# Nanobody design against a glutathione peroxidase

The target is a glutathione peroxidase from Agaricomycetes, possibly a single domain of it: MAAKDLVESAIQENKVTVFSKSFCPYCKAAKSLFATNFPDVKLTVYELDQRDDGGDIQSYLAEKTGQRTVPNIFINQKHIGGNDSVQALHKKGELATLVA

The starting nanobody, numbered sequentially like the target and not by an antibody scheme, is: QVQLQESGGGLVQPGGSLRLSCAASGLTSDNYIIGWFRQAPGKEREFVAMIDLLWDITDYADSVKGRFTISRDNGKNTVYLQMDSLKPEDTAVYYCAAMRKNPIDYGDEDKYDSWGQGTQVTVSS

Folding the sequences together gives this model.
Amino acid sequence: MAAKDLVESAIQENKVTVFSKSFCPYCKAAKSLFATNFPDVKLTVYELDQRDDGGDIQSYLAEKTGQRTVPNIFINQKHIGGNDSVQALHKKGELATLVA
Amino acid sequence: QVQLQESGGGLVQPGGSLRLSCAASGLTSDNYIIGWFRQAPGKEREFVAMIDLLWDITDYADSVKGRFTISRDNGKNTVYLQMDSLKPEDTAVYYCAAMRKNPIDYGDEDKYDSWGQGTQVTVSS
Repeated sequence: MAAKDLVESAIQENKVTVFSKSFCPYCKAAKSLFATNFPDVKLTVYELDQRDDGGDIQSYLAEKTGQRTVPNIFINQKHIGGNDSVQALHKKGELATLVA
Repeated sequence: QVQLQESGGGLVQPGGSLRLSCAASGLTSDNYIIGWFRQAPGKEREFVAMIDLLWDITDYADSVKGRFTISRDNGKNTVYLQMDSLKPEDTAVYYCAAMRKNPIDYGDEDKYDSWGQGTQVTVSS
């Protein structure tokens, strides 16, 4: 499956999609934020460091969003950003609204 | 100007504990990473631990995971490195350093703009 098709299907079919690298502490922090505060919300995670097509996916995400870094997070088909973005939304109470 | 001053070094027996402090001044926001590095005699300086001051996100070198804990004072810019279960291999000069979070390659010493003077830690039988 081409990277574009995989990314677009993941974003379209899932409420929360996280493109991640398993060793990254900011990726771990973002995933932990969701697991701790929204345990009933399904989190769909792609660990790009554990996939042969991880580089292609990351390149497509950079083209699509302008963001080259992980975590790269989508909620309700909208590009949210990285860990700083979801932490800030959560602090304001807005993340709860998005995932409701 | 960010200025950093380490303290708390000393001589300790294997299995002992020591707590290092890094007093940071001149930080203009919480958007900084404070890192600890160490340099043993004849070795290159190596990453030990980091804390992201905005979110308190931490990471550690594999050689110290489970033994060292980085933390900070509430509302203050003093960062601590609690070192437990010390080994002779931990003998080094320990430095704290600061970088603005962008870029976020916290393991690369070249990304750190400000450095303390270092504090000696010696673990000896």

Every structure and binding effect described here is predicted by computation, not measured.

## Trial 1

Problem. The binder receives three replacements: L54R in CDR2, and M99K and G107F in CDR3. None of the old residues holds a steady contact with the target. How is this variant predicted to bind compared with the starting design?

Solution. It is predicted to bind about as well, so the starting design remains the parent sequence, the best so far and the basis for the next trial. The new side chains also form no lasting contacts, which probably explains why two added charges and an aromatic ring matter so little.

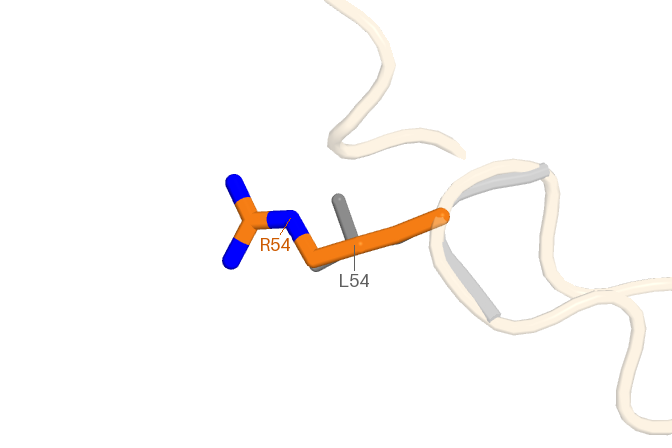
Close-up of L54R, with the old side chain gray and the new one orange; target residues, blue in these close-ups, are too distant to appear here. These views use one predicted model apiece and draw its polar contacts as dashes; the text counts only contacts that most of the models share.

## Trial 2

Problem. Binder I104, in CDR3, packs against target Y26. Does I104R leave predicted binding intact?

Solution. Yes, essentially untouched, and the parent sequence stays. The arginine lies against target T69 instead of Y26. Its long, flexible side chain seems to trade one contact for another of similar worth.

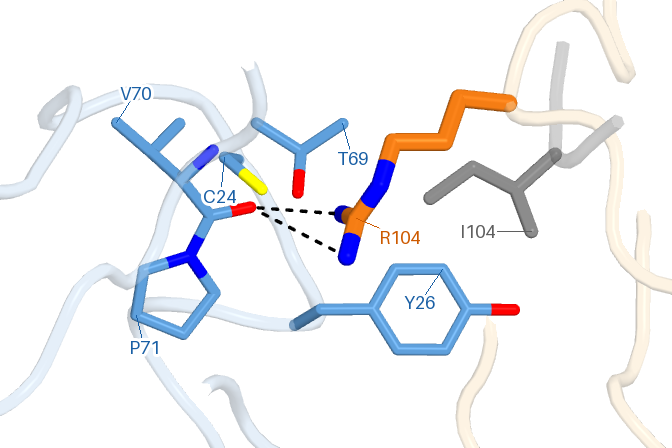
Close-up of I104R with target residues including Y26, T69 and V70.

## Trial 3

Problem. Binder K101, in CDR3, rests against target Y26 and forms a salt bridge with target D84. Does K101R tend to improve or spoil predicted binding?

Solution. It tends to improve it, and the variant becomes the parent sequence. R101 keeps the salt bridge but gives up the packing against Y26. Arginine's flat guanidinium group can offer a carboxylate two hydrogen bonds at once, so a better pairing with D84 may outweigh that loss.

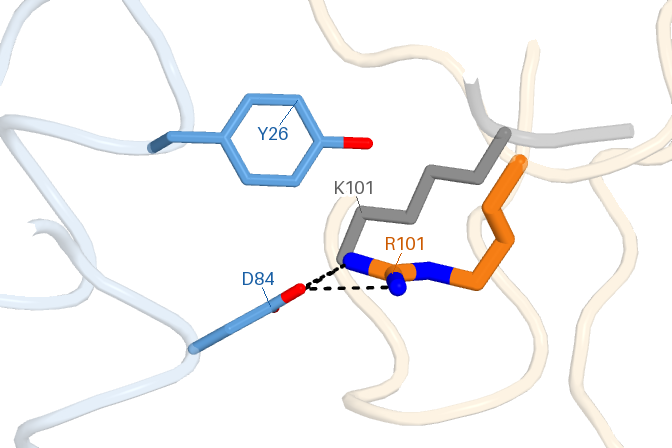
Close-up of K101R with target Y26 and D84.

## Trial 4

Problem. Binder R101 now supplies the salt bridge to target D84. Sort R101P into one of three predicted bins: stronger binder, weaker binder, or no change.

Solution. Weaker binder, by a large predicted margin, so R101 stays. The proline has no steady hold on the target. It lacks both the charge and the reach to pair with D84, and its ring may also constrain the loop's backbone.

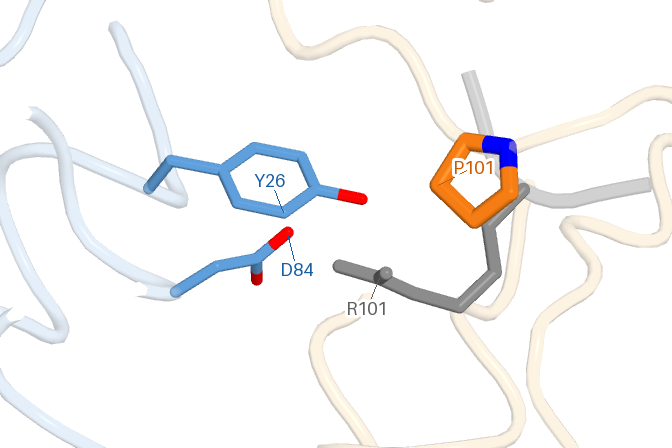
Close-up of R101P with target Y26 and D84.

## Trial 5

Problem. M50D in CDR2 is combined with R101Y and P103V in CDR3. Binder M50 and P103 both lie against target Y26, while R101 pairs with target D84. What do these replacements do to predicted affinity?

Solution. They lower it sharply, and the parent sequence is kept. The variant cannot be placed on the target with confidence, so its contacts are unknown. Removing the salt bridge and putting a charge where methionine met an aromatic ring could both be costly, but this trial cannot separate the three effects.

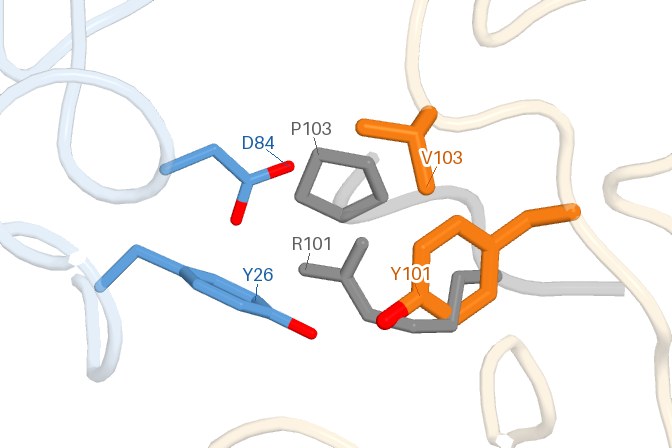
Close-up of R101Y and P103V with target Y26 and D84, the variant laid onto the earlier design's pose.

## Trial 6

Problem. Binder T58, in CDR2, only grazes target P25. Describe how the T58A variant is expected to bind compared with the parent sequence.

Solution. It is expected to bind much as the parent sequence does and is not carried forward. Alanine grazes P25 too, suggesting that threonine's hydroxyl and methyl groups add little to this interface.

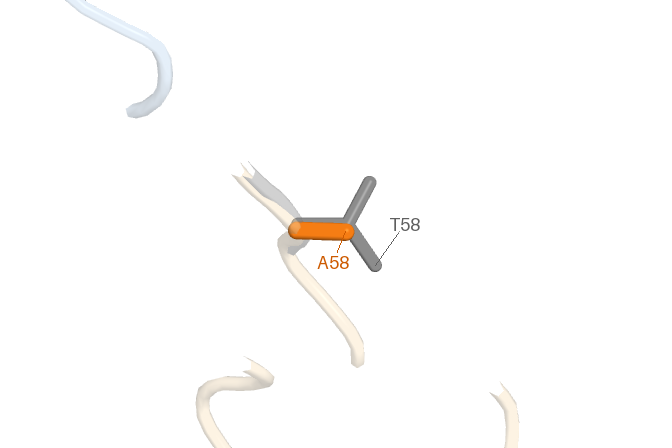
Close-up of T58A, with no target residue near enough to be drawn.

## Trial 7

Problem. The binder receives L54R, R101K and P103Y. L54 has no regular partner on the target, R101 bridges to target D84, and P103 sits against target Y26. Is predicted binding left intact?

Solution. No, it is impaired, and the parent sequence stands. K101 retains the salt bridge and packs against Y26, but neither R54 nor Y103 settles against the target. Elsewhere, binder W55 gains packing with D84, and binder M50 loses it with Y26. Undoing the gain of trial 3 is a plausible cause, although the other two replacements may contribute.

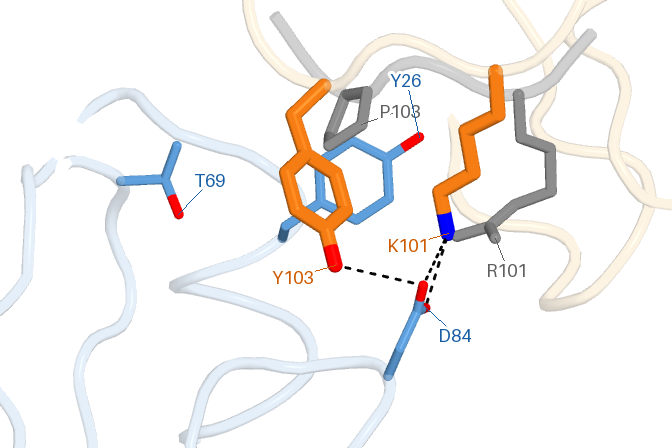
Close-up of R101K and P103Y with target Y26, T69 and D84.

## Trial 8

Problem. I57V in CDR2 accompanies R100D and I104R in CDR3. Binder I57 packs against target P25, Y26 and A29, R100 has no persistent contact, and I104 rests on target T69 in the current model. Does this set tend to improve or spoil predicted binding?

Solution. It tends to improve it, and all three replacements enter the parent sequence. V57 keeps P25 and Y26 but no longer reaches A29, D100 finds no steady partner, and R104 just brushes T69. Meanwhile, binder W55 gains contact with target A88 and K91. The binder may be settling so that its tryptophan covers more of that helix, but no single replacement can be credited from this trial.

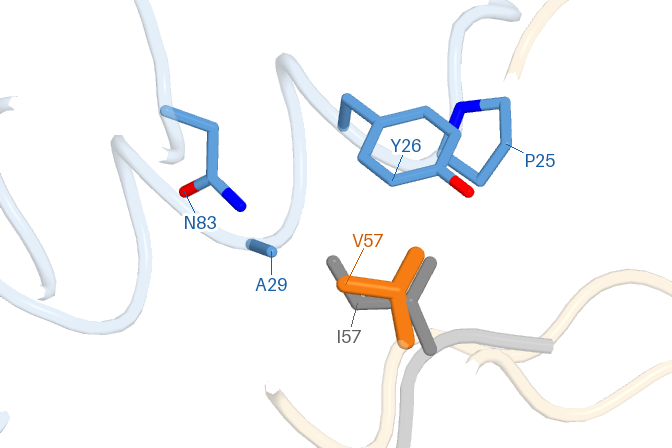
Close-up of I57V with target P25, Y26, A29 and N83.

## Trial 9

Problem. Binder D108, in CDR3, makes no lasting contact with the target. In the prediction, is the D108N variant a stronger binder, a weaker binder, or unchanged?

Solution. Essentially unchanged, so D108 remains. Asparagine removes the negative charge while keeping a similar shape, and it too stays clear of the target. That charge appears to matter little here.

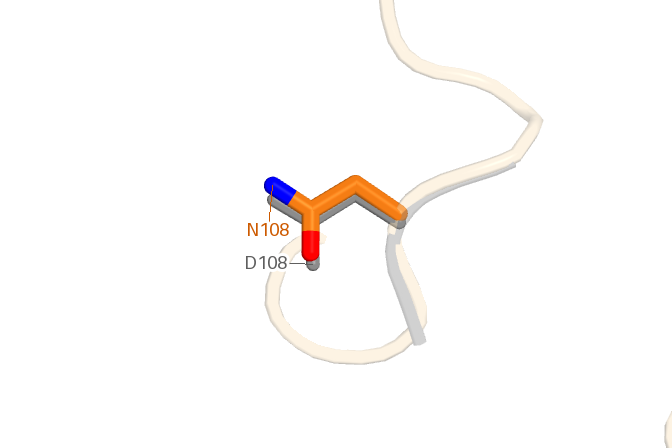
Close-up of D108N, with no target residue within drawing range.

## Trial 10

Problem. Binder R101 still forms its salt bridge with target D84. What does R101S do to computed affinity for the target?

Solution. It lowers it greatly, and the parent sequence is retained. No reliable bound arrangement emerges. Serine can form hydrogen bonds, but it is uncharged and probably too short to reach D84. Since serine does not restrict the backbone as proline does, the lost pairing is the simplest explanation shared with trial 4.

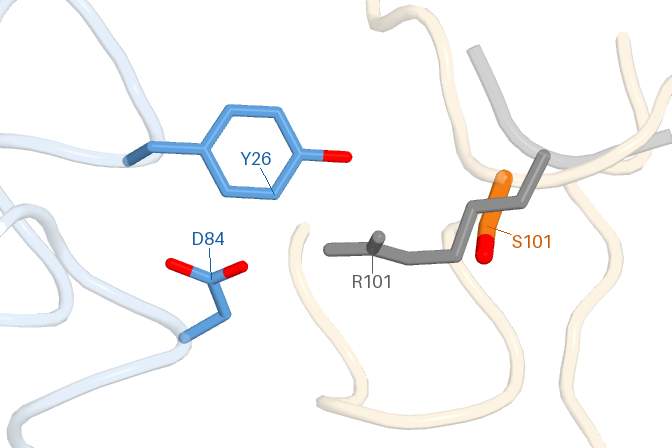
Close-up of R101S with target Y26 and D84.

## Trial 11

Problem. D52Q and V57L in CDR2 are joined by Y106H in CDR3. Binder D52 hydrogen-bonds to target Y26 and packs against it, V57 lies against target P25 and Y26, and Y106 lightly touches both. How does the variant's predicted binding compare with that of the parent sequence?

Solution. It is predicted to be much weaker, and none of the replacements is kept. The model gives no dependable placement from which to read contacts. All three positions border the same patch, so a longer, neutral residue at 52, different branching at 57 or a smaller ring at 106 could each disturb the fit.

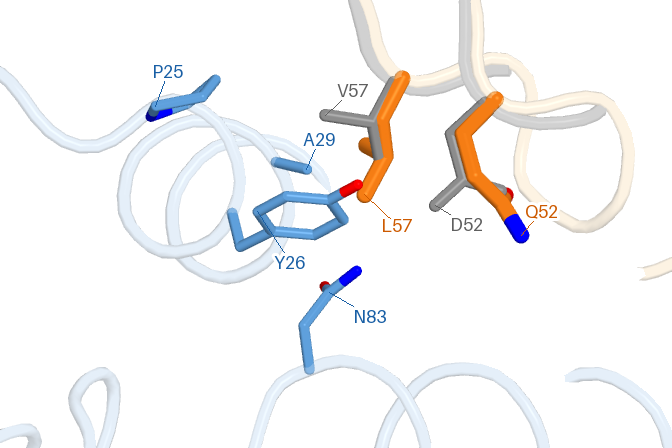
Close-up of V57L and D52Q with target P25, Y26, A29 and N83, the variant superimposed on the earlier design's pose.

## Trial 12

Problem. Binder L54, in CDR2, has no steady partner on the target. Does L54M leave modelled binding intact?

Solution. Yes, it is about the same, and the parent sequence keeps L54. The more flexible methionine finds no partner either. As arginine also made no lasting contact here, this side chain seems to lie outside the working interface.

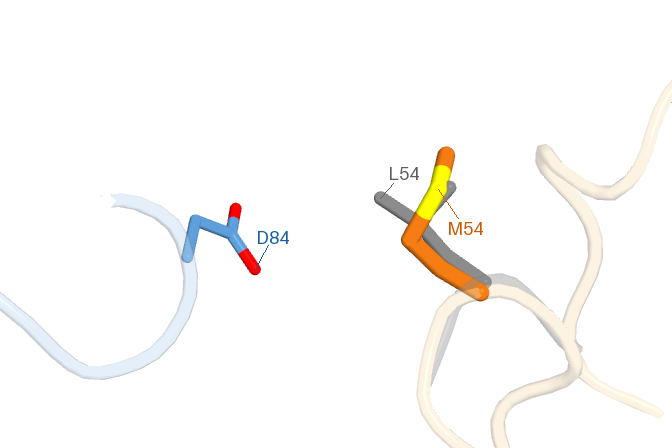
Close-up of L54M with target D84.

## Trial 13

Problem. Binder D52 both packs against target Y26 and hydrogen-bonds to it. Does D52V alone tend to improve or spoil predicted binding?

Solution. It tends to spoil it severely, so D52 stays. The variant has no trustworthy position on the target. Valine is close to aspartate in size, but its side chain cannot accept a hydrogen bond from a tyrosine hydroxyl. Together with the glutamine variant of trial 11, this suggests that a short, charged acceptor suits the site, although only valine is tested alone.

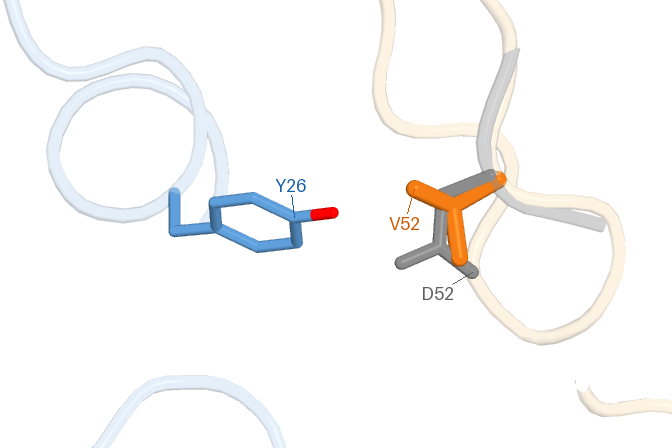
Close-up of D52V with target Y26, the variant overlaid on the earlier design's pose.

## Trial 14

Problem. R101Y, on its own this time, replaces the binder arginine that pairs with target D84. Which predicted bin fits: stronger binder, weaker binder, or no change?

Solution. Weaker binder, though the predicted loss is smaller than with proline or serine. R101 is kept. Y101 packs against target Y26 and D84 and hydrogen-bonds to D84, while binder M50 loses contact with Y26 and binder W55 with target K91. Tyrosine evidently has the reach, but a neutral hydrogen bond seems only a partial substitute for a salt bridge.

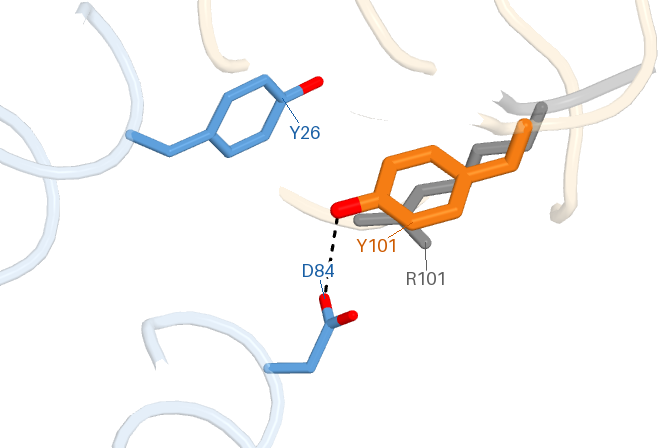
Close-up of R101Y with target Y26 and D84.

## Trial 15

Problem. Binder P103, in CDR3, packs against target Y26. What does P103V alone do to predicted affinity?

Solution. It raises it, and the variant becomes the parent sequence. V103 has no steady contact with the target, so the contacts do not explain the gain. Removing proline's backbone constraint might help the loop settle, but that is conjecture, and tyrosine here comes with a predicted loss in the mixed variant of trial 7. The presence of P103V in trial 5 shows how a combination can conceal a potentially useful replacement.

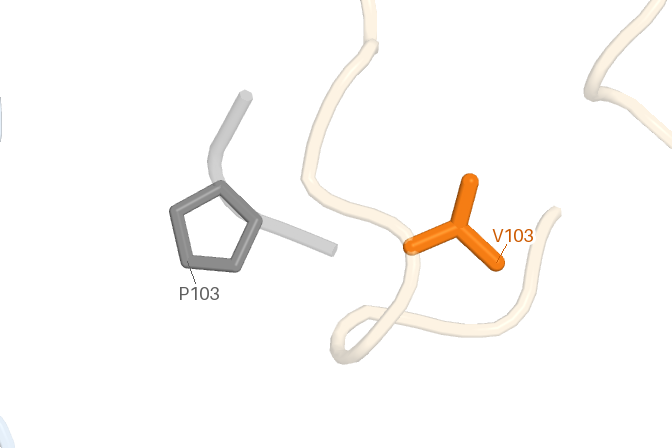
Close-up of P103V, the old binder laid onto the new pose, with no target residue close enough to draw.

## Trial 16

Problem. Binder R104 now makes only glancing contact with target Y26 and D84. Describe how the R104I variant, which restores the starting residue, is expected to bind compared with the parent sequence.

Solution. It is expected to bind far more weakly, so R104 remains. I104 holds no steady contact, and binder W55 loses its packing against D84. These modest changes do not fully explain so large an effect. Arginine may help through its charge near D84 or by shaping the loop. Because the two residues perform alike in trial 2, its value seems to depend on the replacements adopted since.

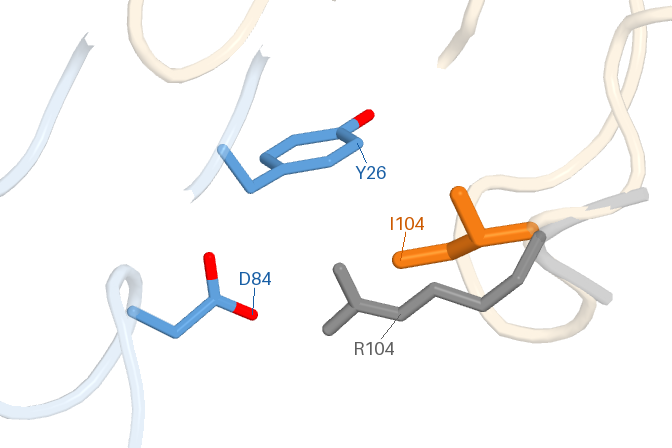
Close-up of R104I with target Y26 and D84.

## Trial 17

Problem. R101S is applied to the parent sequence that now carries V103, where binder R101 still bridges to target D84. Is predicted binding left intact?

Solution. No, it is heavily impaired, and the parent sequence is unchanged. As in trial 10, the serine variant yields no convincing complex. The gain from P103V apparently does not relieve the need for a long side chain that engages D84.

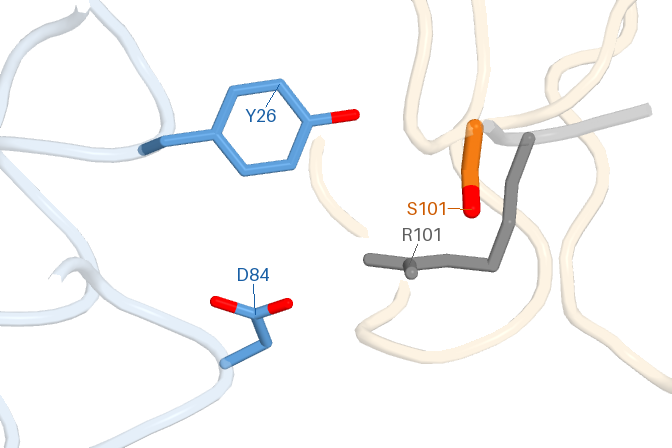
Close-up of R101S with target Y26 and D84.

## The best design and what the target wants

The best design comes from trial 15. It carries I57V, R100D, K101R, P103V and I104R, has a confidently modelled interface, and is predicted to bind far better than the starting design.

Its sequence is: QVQLQESGGGLVQPGGSLRLSCAASGLTSDNYIIGWFRQAPGKEREFVAMIDLLWDVTDYADSVKGRFTISRDNGKNTVYLQMDSLKPEDTAVYYCAAMDRNVRDYGDEDKYDSWGQGTQVTVSS

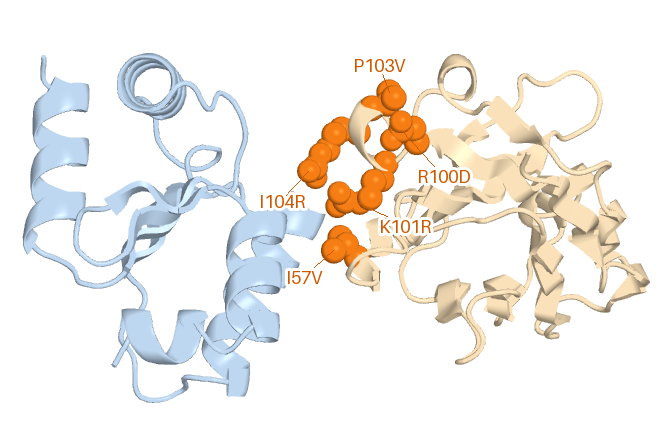
The whole final complex, with the target pale blue, the binder pale orange and the side chains that differ from the start shown as orange spheres.

The predictions favor a binder that engages two helical patches of the target, one around P25 and Y26 and the other around D84. At target D84, they favor a long, positive side chain from binder position 101: arginine does best, lysine and tyrosine fall short of it, and serine and proline fare very poorly. At target Y26, they favor the short hydrogen-bond acceptor of binder D52.

Packing surrounds these polar anchors. Binder V57 covers target P25 and Y26, and binder D59 and Y106 lie against P25. The large ring of binder W55 hydrogen-bonds to target D84 and spreads over D84, Q87, A88 and K91. These roles rest mainly on modelled contacts, since W55 and D59 are never replaced and positions 57 and 106 change only in combinations.

Within CDR3, the predictions also favor valine over proline at 103 and, in the final context, arginine over isoleucine at 104, although neither makes a firm contact. The replacements tried alone at binder positions 54, 58 and 108 make little difference. Above all, the predictions argue against losing the salt bridge from binder R101 or the hydrogen bond from binder D52, and against assuming that a residue with few contacts is free to change.